The starting design was an antibody Fv set against an SH3 domain-containing protein from an unclassified Roseitalea, with its heavy chain (HC) lying mostly across the target's loops and its light chain (LC) resting on a short helix. All structures and binding effects described here were predicted by computer, and none was measured in a laboratory.

Target sequence: MFFQFPPDTIVLGRMRYERPYENPISVRAGDAVRLDEVESKSTDIIGWVWCRGRDGREGWTPQAWLERRGEEWVIQRDFSALELNVEPGDRFLAHFGESGFLFVENARGEKGWVPDGAVELAVN

Starting design: VH: QVQLVQSGAEVKKPGSSVKVSCKASGGILYFRTVSWVRQAPGQGLEWMGGILPFRDTINYAQKFQGRVTITADESSAYMELSSLRSEDTAVYYCATPSSSPERIYFHYWGQGTLVTVSS VL: DIQMTQSPSTLSASVGDRVTITCRASQNIDYKLAWYQQKPGKAPNLLIYKIDKLHTGVPSRFSGSGSGTEFTLTISSLQPDDLATYYCQQGYETPTFGQGTKVEVK

Computed backbone of the complex, before any changes:
Amino acid sequence: MFFQFPPDTIVLGRMRYERPYENPISVRAGDAVRLDEVESKSTDIIGWVWCRGRDGREGWTPQAWLERRGEEWVIQRDFSALELNVEPGDRFLAHFGESGFLFVENARGEKGWVPDGAVELAVN
Amino acid sequence: QVQLVQSGAEVKKPGSSVKVSCKASGGILYFRTVSWVRQAPGQGLEWMGGILPFRDTINYAQKFQGRVTITADESSAYMELSSLRSEDTAVYYCATPSSSPERIYFHYWGQGTLVTVSS
Amino acid sequence: DIQMTQSPSTLSASVGDRVTITCRASQNIDYKLAWYQQKPGKAPNLLIYKIDKLHTGVPSRFSGSGSGTEFTLTISSLQPDDLATYYCQQGYETPTFGQGTKVEVK
């Protein structure tokens, strides 16, 4: 499910996470993507489907951001599947969440996804 | 270099239950699907089920539905098989893929846990 | 469930022989096929995934081929360390394994 964090929400790394892909799918709203139904069945992560963009890059893509147009799928928002590495104690600015992953920004200004289990809200 | 370590061998009576644990060095199982595969003496490999711990997403093979319970915490996964019969005598393995979202290739295996069911 | 049938069940070969093991699926499994090697008293080891991709550290004498429903594991020149039981496994849906092929010394 999609949700937004209040402005300036900080999350802290609590478990080490290594991103699995270095150059995954990156697309703009309105771009067509090819959904691979067979590969999409190879994960237990609900809400994400495996897609390929026109430039050949692939990655896990939020199913809720796709609309079917005839025989193809169209992404409804700008989307990059890039994830970020997490170390315990890392600080991130949290923007929004989708289907078990958070879209965040690290101290170097890099934006990407982390699993919600790798981070926790900062305690005041 | 993931290394999976399982709990020790067990001898059980018919009708009882057994719970086998699996732990990765460094506690990295939390983001990987952990599968359980068994092998009866002199027989082939049989997938029983799996869990993705941080999502608590659990799948069971139909044959074991109702008798197997698979759970996990942040460092370990567990498989419990109830109503044991002599044909449940087997080595039980845990196994994980190399990447966190994948559940279909078993890159790393535990050493196995022998469960013997006899009267 | 998808049935995986291996042939032969037992294979006798000499060191240096070319060994071929066949695996047949009861339906199309696309590229979702893996091969494992198991020595007595040990856990299985992944050899090949996605039909023909060698897992890290697997000797190049191992190769895989096939498509759809029929797949082959080949050992180009059998070595003493290769005497084991070999299993295919589909990952198209609920994972299932072939019954195994035991490779023995002739």

Antibody residues carry an HC or LC label and are numbered sequentially along each chain, while unlabelled residues belong to the target.

HC Phe31 sat in a largely nonpolar patch formed by Met15, Tyr17, Pro115, Gly117 and Ala118, and HC Phe54 lay against Ile45, Phe101 and Pro115. The target's Asp44 was a polar hub, hydrogen bonding with HC Thr57 and HC Asn59 and forming a salt bridge with HC Arg103. The light chain met Val38 and Glu39. Each candidate was built on the best design so far.

The first candidate carried HC Ser99→Lys in CDR-H3, where the serine had no lasting contact with the target. Computed binding went up, and the change was kept. The lysine lay against Pro20 and Tyr21, probably because its long hydrocarbon stem could reach rings that serine could not.

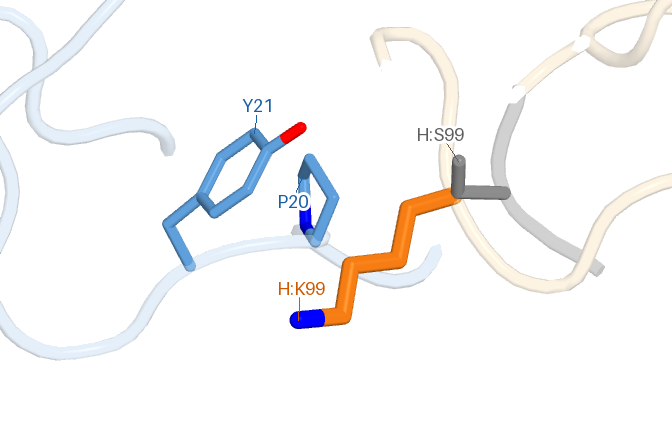
HC Ser99→Lys beside target Pro20 and Tyr21, with the old side chain in gray, the new one in orange and target residues in blue. Dashes in these pictures mark polar contacts in a single prediction; the description keeps to bonds found in a majority of the models.

HC Tyr30→Ile replaced a CDR-H1 ring that leaned on Met15. This candidate underperformed in silico and was dropped. The isoleucine could not be placed reliably in the model, so the structural cause remained uncertain.

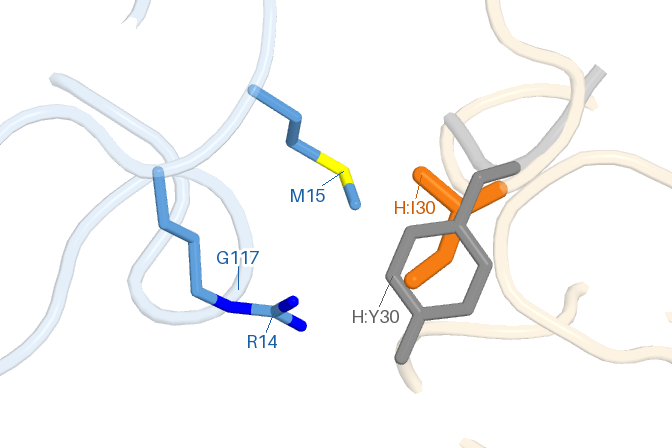
HC Tyr30→Ile with target Arg14, Met15 and Gly117.

Back in CDR-H3, HC Ser100→Pro changed a residue that only grazed Tyr21. It was predicted to be highly advantageous and was carried forward. The proline settled against Tyr17 and Pro20, while HC Tyr30 picked up Gly117, HC Arg55 reached Gly100 and HC Pro101 met Pro20. Proline pairs well with aromatic rings, and its rigidity may also have held the loop in a shape that suited the target.

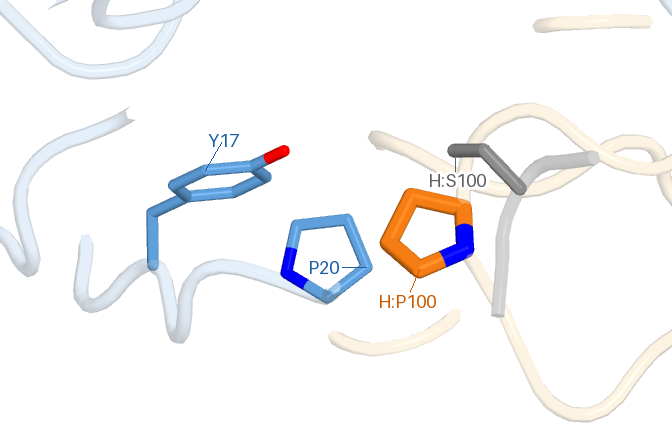
HC Ser100→Pro with target Tyr17 and Pro20.

The next candidate combined HC Phe31→Tyr / HC Pro100→Thr / LC Asp30→Asn. The phenylalanine had filled the patch between Met15 and Pro115, the proline had touched Tyr17 and Pro20, and the CDR-L1 aspartate had rested on Val38. Computed binding fell sharply, and the set was discarded. HC Tyr31 lost Met15 and Gly117, HC Thr100 only skimmed the target, and LC Asn30 stayed on Val38. Poorer packing at the two heavy-chain sites was the likely cause, though their shares could not be separated.

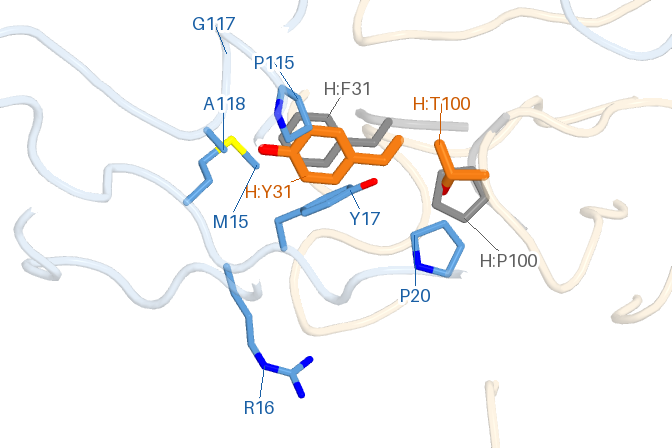
HC Phe31→Tyr / HC Pro100→Thr with target Met15, Tyr17, Pro20, Pro115 and Gly117.

HC Phe31→Leu / HC Leu52→Met / LC Lys32→Gly changed the same phenylalanine, a CDR-H2 leucine lying on Asp44 and Ile45, and a CDR-L1 lysine that touched Val38, paired with Glu39 and hydrogen bonded to Ser42. The combination was predicted to be very damaging and was not kept. HC Leu31 touched only Phe101 and Pro115, both of which HC Phe54 lost. HC Met52 held just Ile45, and LC Gly32 had no stable contact. Any of these losses could have contributed.

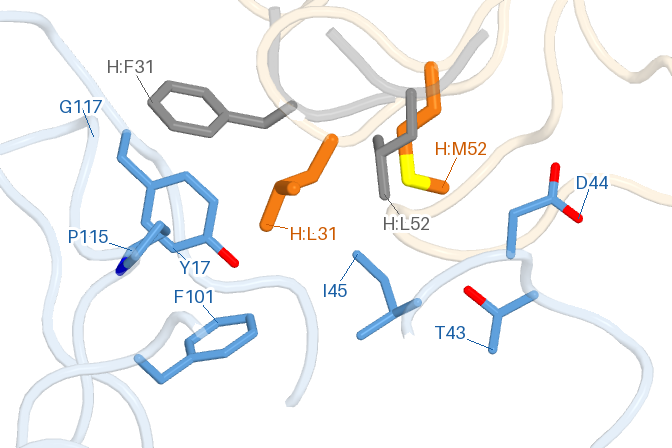
HC Phe31→Leu / HC Leu52→Met with target Tyr17, Asp44, Ile45, Phe101 and Pro115.

HC Tyr30→Trp enlarged a ring that by now touched both Met15 and Gly117. Computed binding went down, so the tyrosine stayed. Tryptophan kept Met15 but not Gly117, and HC Arg55 traded its contacts with Ser99 and Gly100 for a salt bridge to Asp116. Taken with the isoleucine result, this suggested that tyrosine's particular shape or its hydroxyl mattered more here than nonpolar bulk.

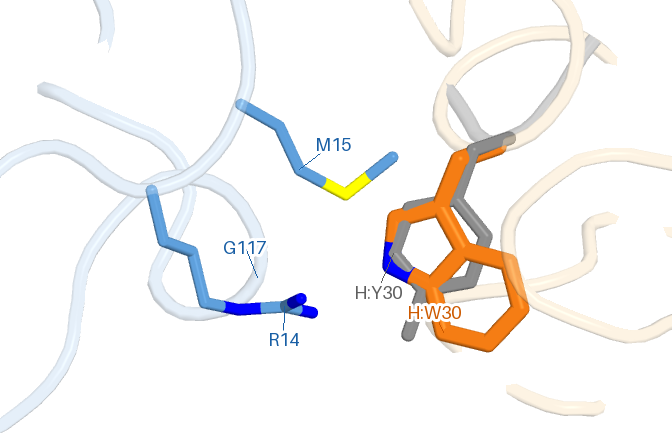
HC Tyr30→Trp with target Arg14, Met15 and Gly117.

HC Pro101→Tyr replaced a CDR-H3 proline that nestled against Pro20, Tyr21 and Trp60 and made a backbone hydrogen bond to Thr43. The change was predicted to be harmful and was set aside. Tyrosine preserved the backbone bond but lay against Tyr17, Ile45 and Phe101, with a hydrogen bond to Tyr17. These gains apparently did not repay the loss of the proline's packing and of the contacts from HC Arg55 to Ser99 and Gly100.

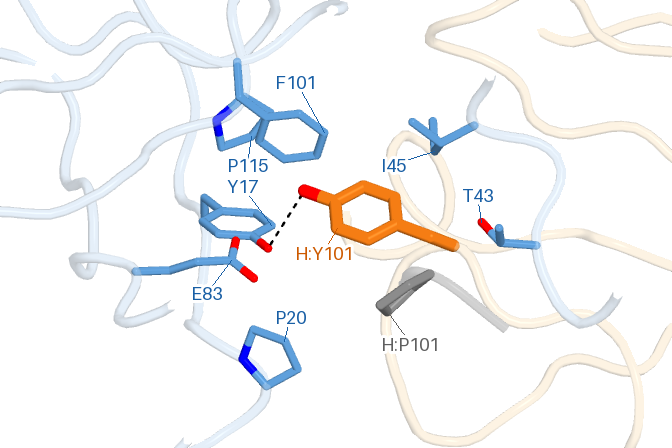
HC Pro101→Tyr with target Tyr17, Pro20, Thr43, Ile45 and Phe101.

Further along that loop came HC Arg103→Phe. The arginine had run along the stretch from Lys41 to Asp44, bonding to the target's backbone and pairing with the Asp44 carboxylate. The candidate underperformed in silico, and arginine was retained. Phenylalanine still covered Ser42, Thr43 and Asp44, but the salt bridge and the hydrogen bond to Lys41 were gone. A neutral ring was probably a poor substitute on so polar a surface.

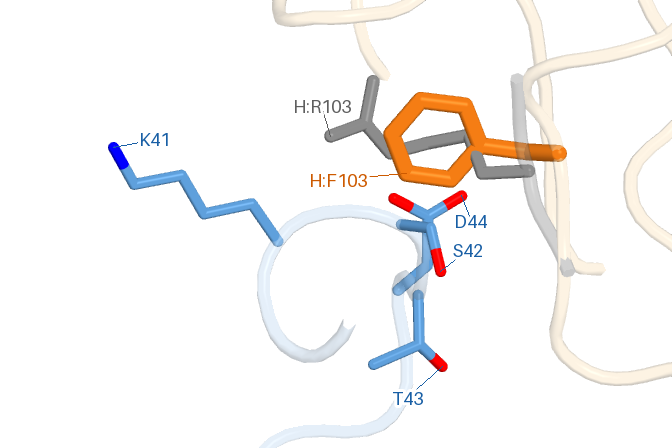
HC Arg103→Phe with target Lys41, Ser42, Thr43 and Asp44.

In CDR-H2, HC Asn59→Glu altered a hydrogen-bond partner of Asp44. Computed binding dropped, and the change went no further. The glutamate found no steady partner, plausibly because it could not donate a hydrogen bond as the amide could, and its negative charge would repel Asp44.

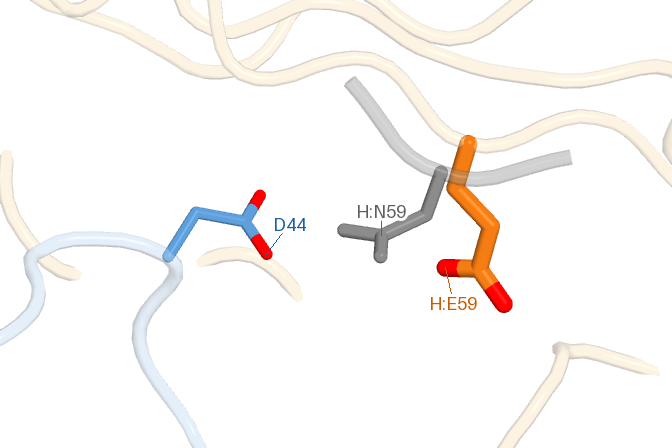
HC Asn59→Glu with target Asp44.

LC Lys32→Met revisited the lysine that touched Val38 and made polar bonds to Glu39 and Ser42. It outperformed the best design so far in silico and took its place. Methionine gave up those bonds but spread along Val38, Glu39, Lys41 and Ser42, and LC Tyr92 reached Lys41. Exposed salt bridges often contribute little because water competes for both charges, so a flexible nonpolar chain fitted to the helix may have been worth more.

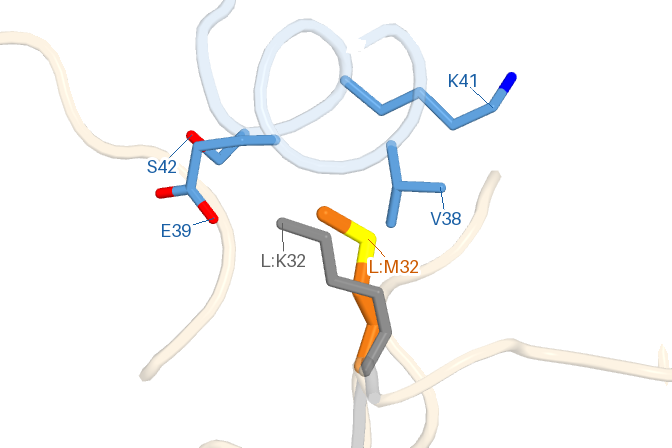
LC Lys32→Met with target Val38, Glu39, Lys41 and Ser42.

HC Phe31→Leu was then tried alone, at the ring seated among Met15, Tyr17, Pro115, Gly117 and Ala118. It was predicted to be severely harmful and was rejected. Leucine kept Tyr17 and Pro115 and gained Phe101, but let go of the rest, while HC Phe54 again lost Phe101 and Pro115. The smaller, branched side chain seemed unable to span the patch, and it may have unsettled the neighbouring ring too.

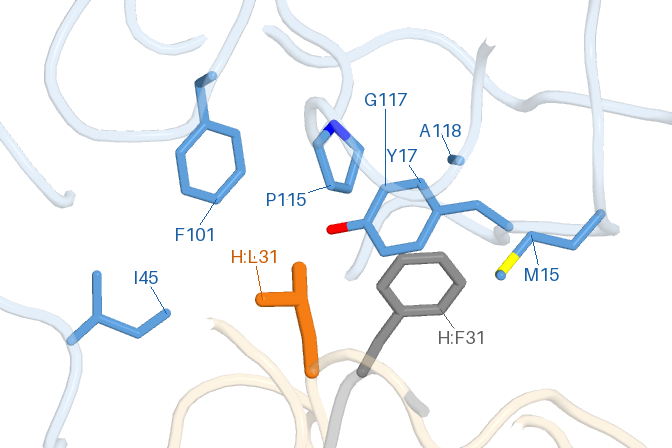
HC Phe31→Leu with target Met15, Tyr17, Phe101, Pro115, Gly117 and Ala118.

Another candidate joined HC Phe54→Trp / HC Thr57→Ile / HC Pro101→Tyr. At this stage the phenylalanine touched Phe101 and Pro115, the threonine only brushed Asp44, and the proline met Tyr21, Trp60 and Thr43. Computed binding rose, and all three changes were adopted.

HC Trp54 added Ile45, Gly100 and a hydrogen bond to Asp116, while HC Ile57 lay on Asp44 and Ile45. HC Tyr101 fitted among Pro20, Ile45, Trp60 and Phe101 and hydrogen bonded to Glu83. That tyrosine had underperformed alone in an earlier background, where it sat differently. The three residues may have supported one another around Ile45, but none could be credited individually.

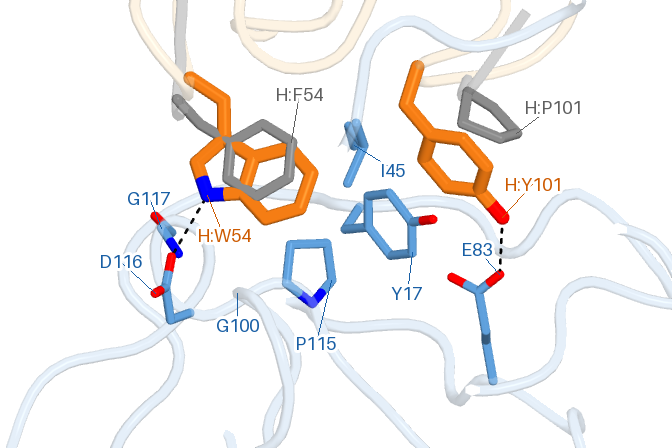
HC Phe54→Trp / HC Pro101→Tyr with target Ile45, Glu83, Gly100, Pro115 and Asp116.

LC Tyr31→Ile replaced a CDR-L1 ring that rested on Val38 and hydrogen bonded to the side chain and backbone of Glu39. The change was predicted to be tolerated, with no real gain, so tyrosine remained. Isoleucine hardly reached either residue, which suggested that the tyrosine's contacts added little overall.

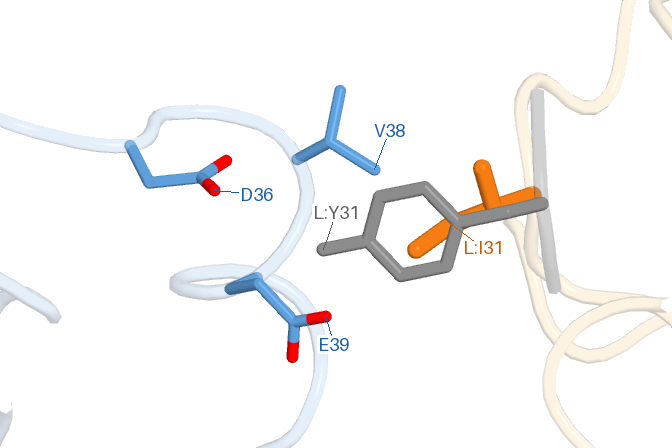
LC Tyr31→Ile with target Asp36, Val38 and Glu39.

HC Ile57→Tyr / HC Tyr101→Glu / HC Ile104→Trp changed the isoleucine on Asp44 and Ile45, the tyrosine bonded to Glu83, and a CDR-H3 isoleucine touching Ser42. The trio underperformed in silico and was left behind. HC Tyr57 exchanged Ile45 for Ile46, HC Trp104 made no lasting contact, and HC Glu101 shed most of the ring's packing while bringing a negative charge close to Glu83. Repulsion and lost cover over Ile45 were both plausible causes, though neither was tested alone.

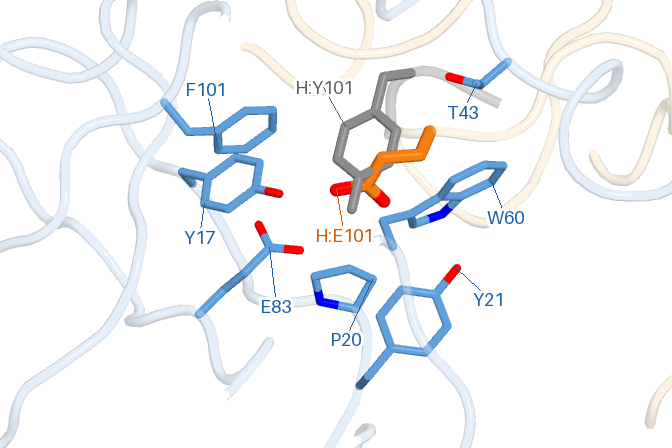
HC Tyr101→Glu with target Tyr17, Thr43, Trp60, Glu83 and Phe101.

LC Tyr31→Phe removed just the hydroxyl from the tyrosine contacting Val38 and Glu39. Computed binding stayed about level, and the best design so far was unchanged. Phenylalanine lay against both residues without hydrogen bonding, again implying that those bonds were dispensable.

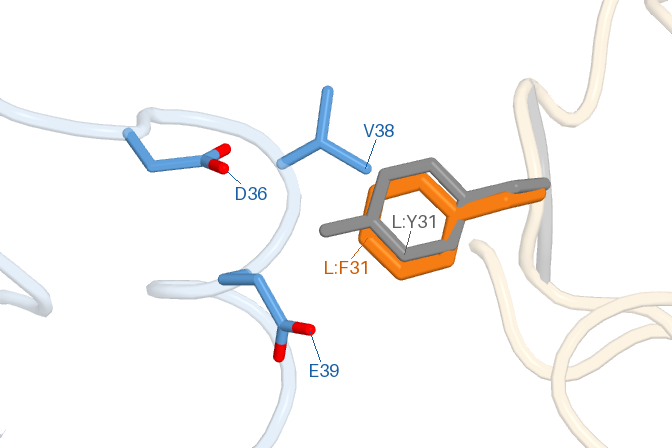
LC Tyr31→Phe with target Asp36, Val38 and Glu39.

The best design overall carried HC Phe54→Trp / HC Thr57→Ile / HC Ser99→Lys / HC Ser100→Pro / HC Pro101→Tyr / LC Lys32→Met. It far outperformed the starting design in silico, and its interface was modelled with confidence.

Final design: VH: QVQLVQSGAEVKKPGSSVKVSCKASGGILYFRTVSWVRQAPGQGLEWMGGILPWRDIINYAQKFQGRVTITADESSAYMELSSLRSEDTAVYYCATPSKPYERIYFHYWGQGTLVTVSS VL: DIQMTQSPSTLSASVGDRVTITCRASQNIDYMLAWYQQKPGKAPNLLIYKIDKLHTGVPSRFSGSGSGTEFTLTISSLQPDDLATYYCQQGYETPTFGQGTKVEVK

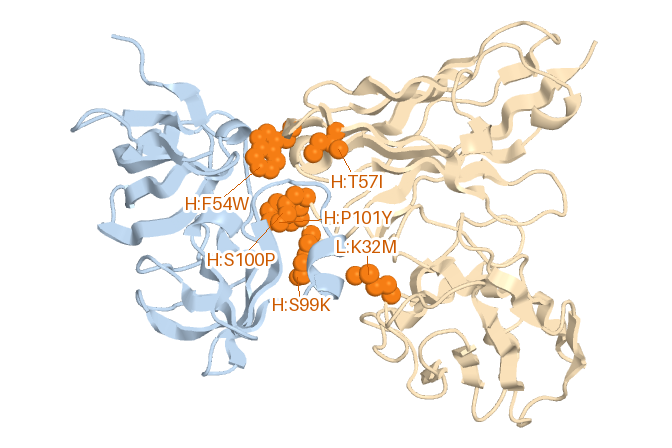
The whole final complex, with the target in pale blue, the binder in pale orange and side chains that differ from the start as orange spheres.

Taken together, the predictions favored a binder that covered this target's nonpolar patches with well-fitted rings. The clearest cases were phenylalanine at HC 31, spanning Met15 to Pro115, and proline at HC 100, against Tyr17 and Pro20. They also favored tyrosine at HC 30, a long side chain such as lysine at HC 99, and methionine at LC 32 along the helix. HC Trp54, HC Ile57 and HC Tyr101 were favored as a group around Ile45.

Around Asp44, the preference was for polar partners: a hydrogen-bonding asparagine at HC 59 and a positive arginine at HC 103. LC 31 was permissive, accepting tyrosine, phenylalanine or isoleucine. The predictions argued against swapping the rings at HC 30 or HC 31 for branched aliphatic side chains, enlarging HC 30 to tryptophan, and placing an acidic residue near Asp44 or, less certainly, near Glu83.